# Fitting a helical minibinder to a T9SS sorting domain protein

Burying a greasy side chain usually pays, while burying a polar one costs unless it finds a partner. This site posed both problems, offering a hydrophobic N-terminal stretch beside strands of mixed character. The target was a T9SS type A sorting domain-containing protein from Verrucomicrobiota, possibly one domain of it. Every structure and binding change here was computed, and none was measured at the bench.

The target sequence: MKHSLLKTLAILILAGSSIGTAAAEGPLPFEVKVGDQAATHKAGEPFAQIEKPVAADAGISIGNKAEMTIINVHKTAADGVTPDQSAQTAIIILQGTNAGKLDQTMDKQKLSPGKYLLSISSGENTATIKFEVK

The starting binder, 89 residues long: MDIEKILKSKDFKKKIKKLEKEIIKLLKSKSKRLRKIARIIVRKYPKNPRAAWFLFNILNALIFLLKNKQGELVKKLLEKVVKVIEKEQ

Predicted structure:
């Protein structure tokens, strides 16, 4: 790939990520459920949240269909919003479906109890949700 | 809560550079096209914290897919992004 095309790609990702960046810190662009709880966004908060702790194998349901959905699960500090820089990110890939489970990580490791961020990229939109695993 | 400070920090920038090295290593025997795309994404570390968060998530996913031998998913992801770029060229 030519350098100018790749440079344009990086700029477009950054420009397009104004939508993704807004979704990461703004209103949800699509419905997200974890377990039996719908994520809600309180005004002024950086991310939407799941109010009560969920099981490590809780279901994930997304109100958007895409050929491929990429989910990053970031462990956080006690504040629930600061990613733990030393922790590895778990990845869940949904192909041709809008539903999955938290234990469907690519490395097949179960999430330990603690606070997390769920970053969901589906179609052209990204949602970021605070949640806690019991 | 100051996620912007963390995303601008030296430690986070070092983490991004480590991710770049790992991606390049994992792509060594693959496509020159994919290596260049990954290198550009990493080298254009944005100053905008929200864009940096997006880039960080894309890089994590890319590395994970490469480590798990999911080359078709990597190809599909990058092909969609490249099509958008080529359409604007």
């Amino acid at each position: 790939m030519k350098h100018s095309l790749l440079k344009t790609l990086a700029i477009l990702i950054l420009a397009g990520s104004s939508i993704g960046t807004a979704a990461a810190e703004g209103p949800l662009p699509f419905e997200v459920k974890v377990g039996d709880q719908a994520a809600t966004h309180k005004a002024g908060e950086p991310f939407a949240q799941i109010e009560k702790p969920v099981a490590a194998d809780a279901g994930i349901s997304i109100g958007n269909k895409a050929e491929m959905t990429i989910i990053n699960v970031h462990k956080t500090a006690a504040d629930g919003v600061t990613p733990d820089q030393s922790a590895q990110t778990a990845i869940i890939i949904l192909q041709g479906t809008n539903a999955g489970k938290l234990d469907q990580t690519m490395d097949k490791q179960k999430l330990s109890p603690g606070k997390y961020l769920l970053s969901i990229s589906s179609g052209e939109n990204t949602a970021t949700i605070k949640f806690e695993v019991k | 809560m100051d996620i912007e400070k963390i995303l601008k920090s030296k430690d986070f920038k070092k983490k991004i550079k480590k991710l770049e090295k790992e991606i390049i290593k994992l792509l060594k025997s693959k496509s020159k096209r994919l290596r260049k795309i990954a290198r550009i994404i990493v080298r254009k570390y944005p100053k905008n914290p929200r864009a940096a968060w997006f880039l960080f998530n894309i890089l994590n996913a890319l590395i994970f897919l490469l480590k798990n031998k999911q080359g078709e998913l990597v190809k599909k992801l990058l092909e969609k992004v490249v099509k958008v770029i080529e359409k604007e060229q």

This binder had no reliably predicted pose. Each candidate was built on the incumbent, the best design up to that point, and compared with it.

## 1. I3F/F64I

The I3F/F64I variant was predicted to bind far better, and became the incumbent. A definite pose emerged, with binder Phe3 against target Phe47 and binder Ile64 against target Ala90, Ile91 and Met106. Both pairings made hydrophobic sense, but neither replacement could claim the credit alone.

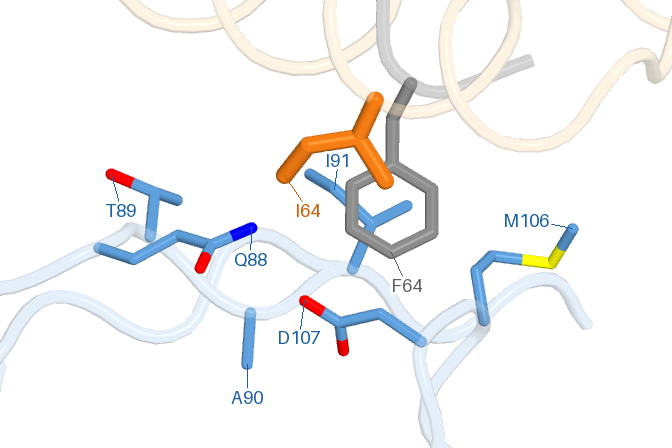
F64I near target Ile91 and Met106, with the old side chain gray, the new one orange and target residues blue. The close-ups each come from a single predicted structure, whose polar contacts are dashed; the discussion ignores those that don't recur across predictions.

## 2. I6Y/F54K

The thing to know about I6Y/F54K was that it strengthened the modelled interaction, so it was kept. In the binder's first helix, position 6 moved from target Val81 and Thr82 to Thr82 and Pro83. In the fourth, Lys54 gave up phenylalanine's packing on target Ile19 and Gly20 but formed a salt bridge with Glu25. That charge pairing may have helped, though the pose also shifted.

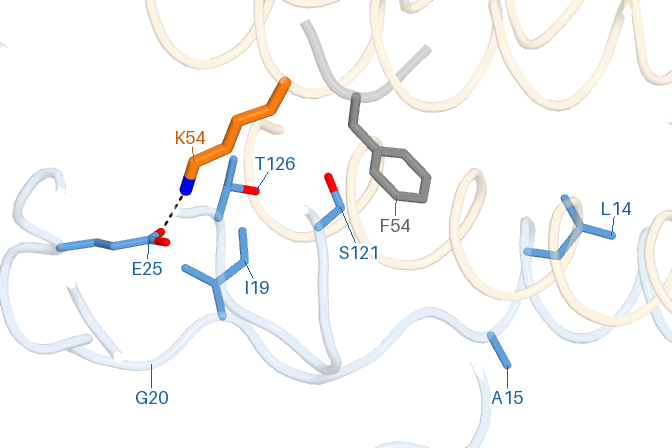
F54K with target Ile19, Glu25 and Thr126.

## 3. A61R/L65F

A61R/L65F was a large loss for predicted binding. Binder Ala61 had rested on target Ile91, and Leu65 had grazed Ile93 and Met106. The larger replacements met other target residues in a different pose, arginine hydrogen-bonding to Gln85 and Thr89, phenylalanine lying on Pro83 and Gln85. Perhaps the original arrangement lacked room for them.

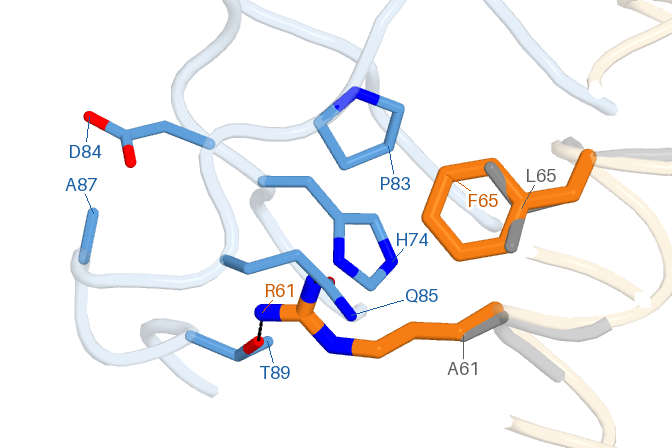
A61R/L65F near target Pro83, Gln85 and Thr89, with the old binder overlaid on the new pose.

## 4. L65W/L78F

The L65W/L78F variant bound far worse in the model. Binder Trp65 reached target Leu9, Met68, Ile93 and Met106, but position 78, in the fifth helix, lost target Leu9 and the pose moved. Extra packing in one place had not secured a better overall fit.

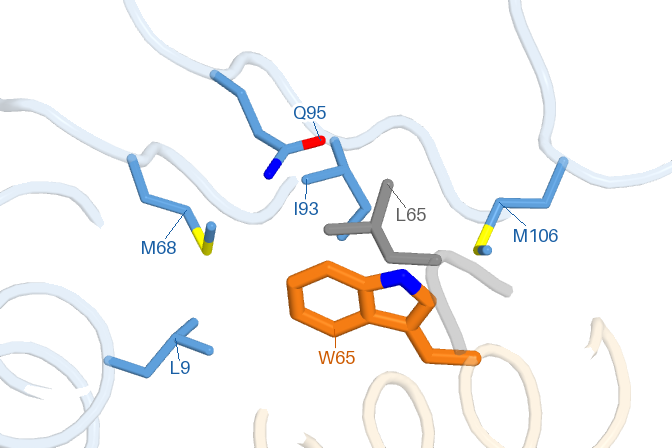
L65W among target Leu9, Met68, Ile93 and Met106.

## 5. I40V/L77N

What mattered about I40V/L77N was that it weakened the predicted interaction. The binder's shorter Val40 no longer reached target Ile13, while Asn77 kept target Ile70 but lost Met68. Both replacements withdrew hydrophobic surface, a plausible cost.

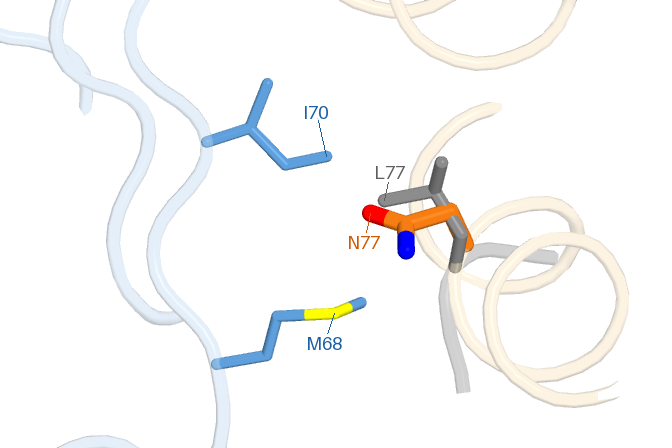
L77N beside target Met68 and Ile70.

## 6. R50Y/N57Q

R50Y/N57Q was a heavy loss for computed binding. Binder Arg50 had hydrogen-bonded to the backbone of target Glu25, whereas tyrosine only brushed Pro46 and Phe47. Binder Gln57, one carbon longer than asparagine, still hydrogen-bonded to target Asn72 and His74, but no longer to Ser119. Either missing bond might have mattered.

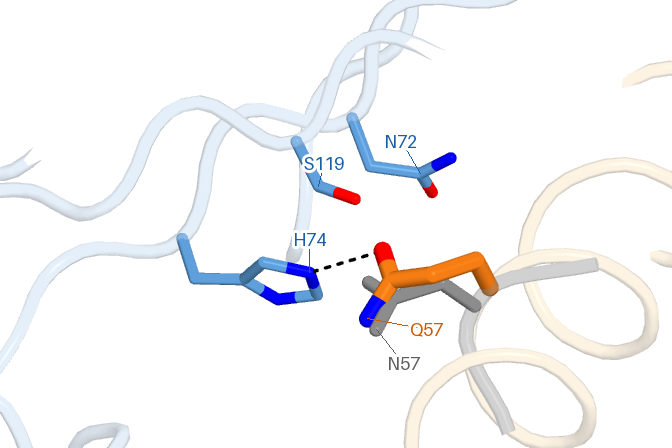
N57Q with target Asn72, His74 and Ser119.

## 7. F3Y/N60G

The F3Y/N60G variant was expected to bind worse. Binder Tyr3 kept target Phe47 and Val81 but lost Leu117, perhaps because a hydroxyl suited that greasy patch poorly. Binder Gly60 made a backbone hydrogen bond to target Gln88, but surrendered asparagine's bond to Asn72.

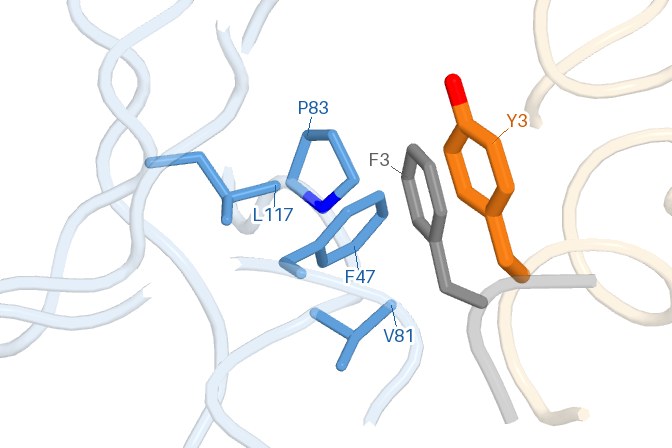
F3Y with target Phe47, Val81 and Leu117.

## 8. N57V/K87R

The point about N57V/K87R was that it greatly weakened the predicted interaction. No trustworthy pose remained. Binder Lys87 had only skimmed the target, whereas Asn57 had hydrogen-bonded to target Asn72, His74 and Ser119. Valine's side chain cannot form such bonds, making it the likelier culprit.

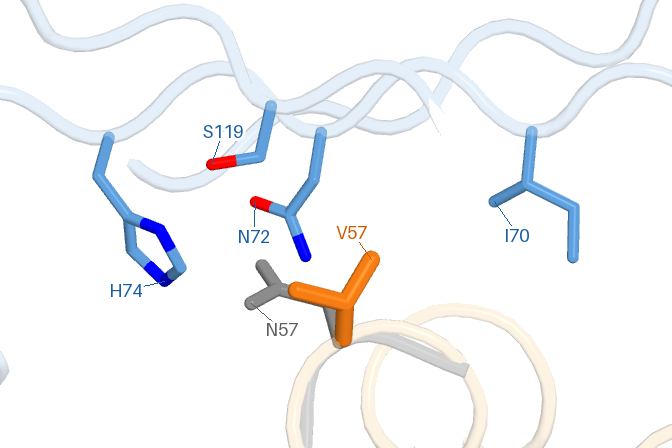
N57V near target Asn72, His74 and Ser119.

## 9. S31T/K76N

S31T/K76N was a loss for modelled binding. Binder Ser31, in a loop, had grazed target Leu6, while Lys76 had paired with target Glu67 and lain against Met68. Neither replacement held a steady contact. Short, neutral asparagine presumably lacked both lysine's reach and its attraction to glutamate.

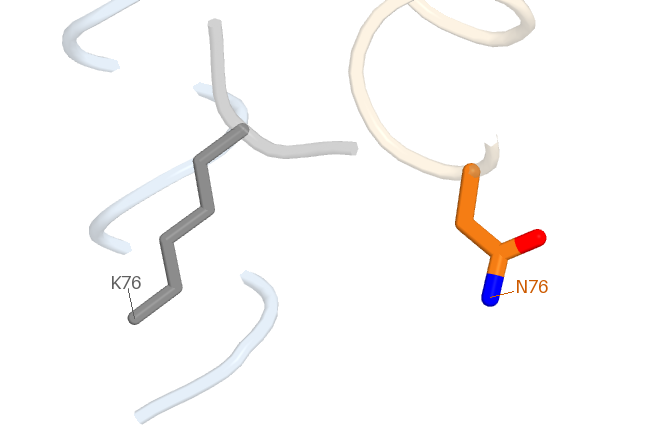
K76N, with the old binder overlaid on the new pose and no target residue close enough to draw.

## 10. L77F/L78Y

The L77F/L78Y variant was predicted to bind much worse. Binder position 77 retained target Ile70 but lost Met68, and position 78 lost target Leu9. As the pose shifted, both rings touched less than the leucines had, suggesting that shape counted as well as hydrophobicity.

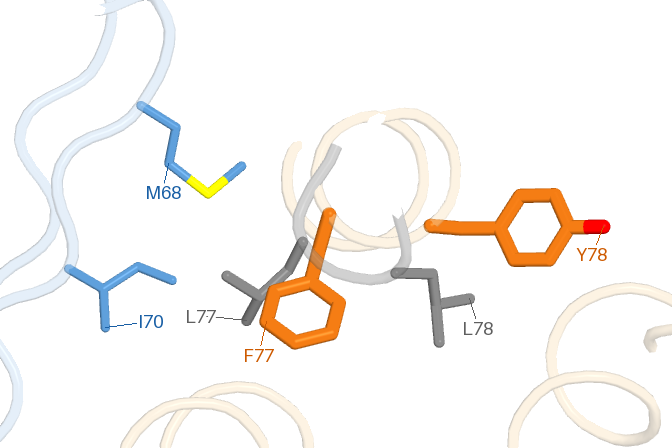
L77F/L78Y near target Met68 and Ile70, with the old binder overlaid on the new pose.

## 11. Y6N/K76N

The thing to know about Y6N/K76N was that it sharply weakened the computed interaction. Binder Asn6 scarcely reached target Thr82 and Pro83, where tyrosine had packed, and Asn76 again forfeited the salt bridge to target Glu67. The fall exceeded that of S31T/K76N, hinting that the tyrosine ring contributed.

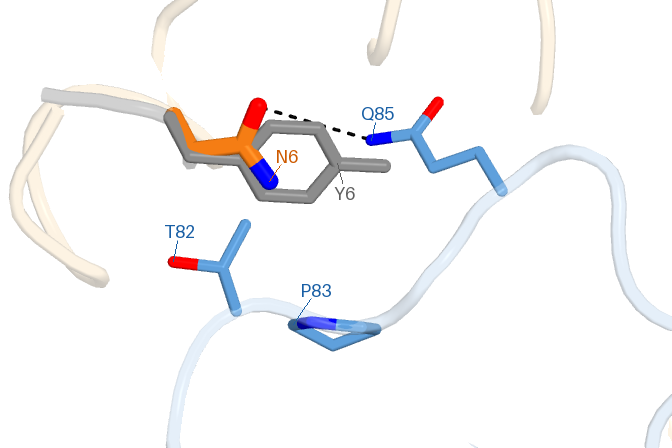
Y6N near target Thr82 and Pro83, with the old binder overlaid on the new pose.

## 12. I37M/I64Y

I37M/I64Y was roughly binding-neutral in the prediction, and the incumbent stayed. Binder Tyr64 kept target Ile91 and Met106 and added hydrogen bonds to the backbone of Met106 and Asp107. Binder position 37, however, lost target Leu9. The effects may have cancelled.

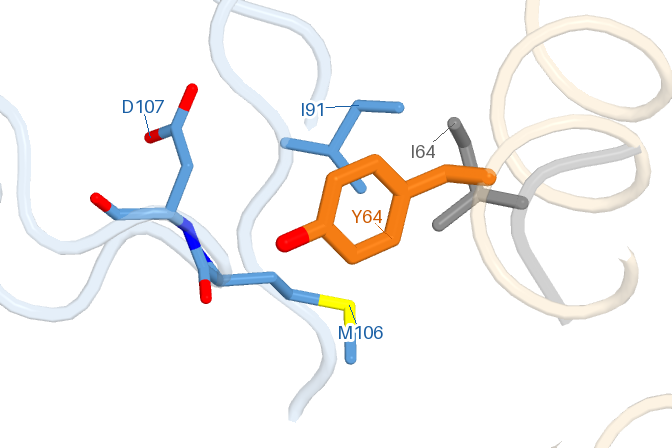
I64Y with target Ile91, Met106 and Asp107.

## 13. A38V/K80E

The A38V/K80E variant bound worse, according to the model. Binder position 38 had no steady target contact before or after. Binder Lys80 had packed on target Ile70 and hydrogen-bonded to the Gly123 backbone, and glutamate did neither. A carboxylate was probably a poor match for that partly greasy surface.

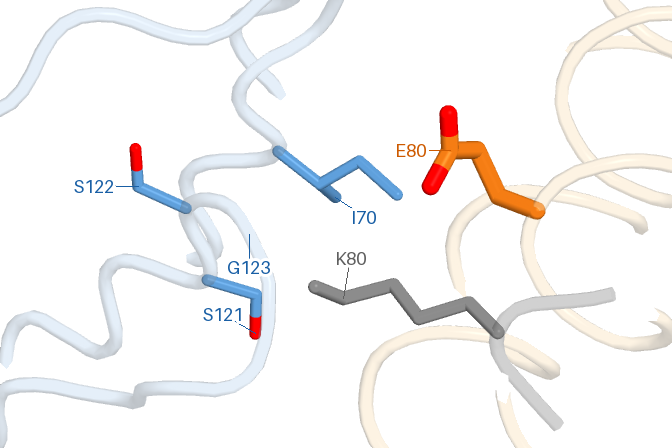
K80E near target Ile70, Ser121 and Gly123.

## 14. A38V/A61S

What mattered about A38V/A61S was that it strengthened the predicted interaction, making it the incumbent. Binder Val38 again made no lasting contact. Binder position 61 traded packing on target Ile91 for a hydrogen bond to Asn72, and in the shifted pose binder Trp53 engaged target Thr128. Serine, polar yet small, looked the likelier contributor.

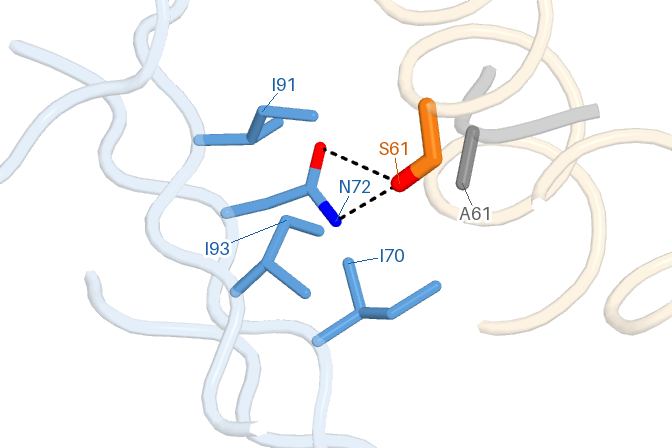
A61S with target Asn72 and Ile91.

## 15. K54N/Q89V

K54N/Q89V was a large loss for expected binding. Binder Lys54 had packed on target Thr126, which asparagine hardly reached, while the previously unengaged terminal position 89 now grazed target Leu12 and Ala15. These small contact changes did not explain so steep a fall, though losing a positive charge may have contributed.

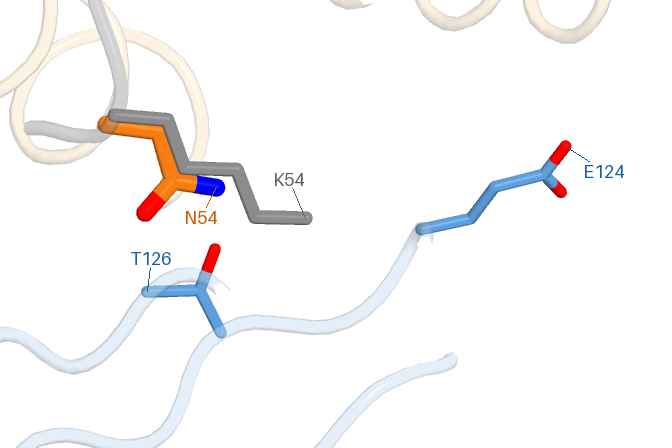
K54N near target Glu124 and Thr126.

## 16. K15E/K80M

The K15E/K80M variant was predicted to bind better, and was kept. Binder position 15 packed on target Gln85 with either charge. Binder Met80 exchanged lysine's hydrogen bonds to target Ser121 and Gly123 for packing on Met68 and Ser121, and the binder's third helix gained contacts with target Leu6 and Leu9. Methionine's flexible, apolar chain plausibly suited the spot, although it was never tested alone.

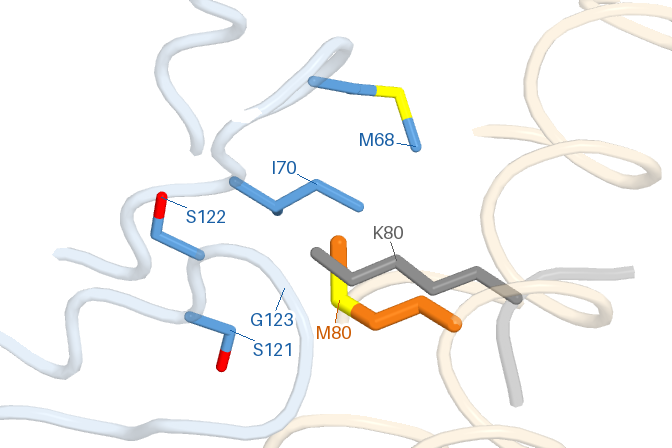
K80M with target Met68, Ser121 and Gly123.

## What the target wanted

That last incumbent was the best design overall, with a confidently modelled interface and far better predicted binding than the start. It carried I3F/I6Y/K15E/A38V/F54K/A61S/F64I/K80M.

Its sequence: MDFEKYLKSKDFKKEIKKLEKEIIKLLKSKSKRLRKIVRIIVRKYPKNPRAAWKLFNILNSLIILLKNKQGELVKKLLEMVVKVIEKEQ

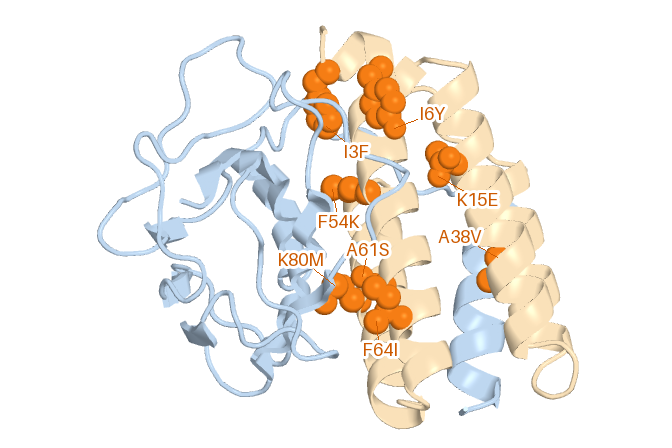
The final complex, with the target pale blue, the binder pale orange and side chains changed from the start as orange spheres.

The predictions favored a polar center with hydrophobic flanks. In the center, the binder's short Asn57, Asn60 and Ser61 hydrogen-bonded to target Asn72, His74 and Ser119 between them, beside the broad packing of binder Trp53. On one flank, the binder's aromatic Phe3 and Tyr6 covered target Phe47, Leu117 and Pro83. Elsewhere, its Ile64, Leu65, Leu77 and Met80 lay on target Ile91, Met106, Ile70 and Met68, while its Ile37, Ile40 and Leu78 held target Leu9 and Ile13. Long, positive side chains at binder positions 54 and 76 answered target Glu25 and Glu67.

Replacements came in pairs, so individual blame remained an inference. Still, the predictions argued against aromatic rings at binder positions 65, 77 and 78, arginine at 61, glutamate at 80, replacing Asn57, and shortening Tyr6, Lys54 or Lys76 to asparagine.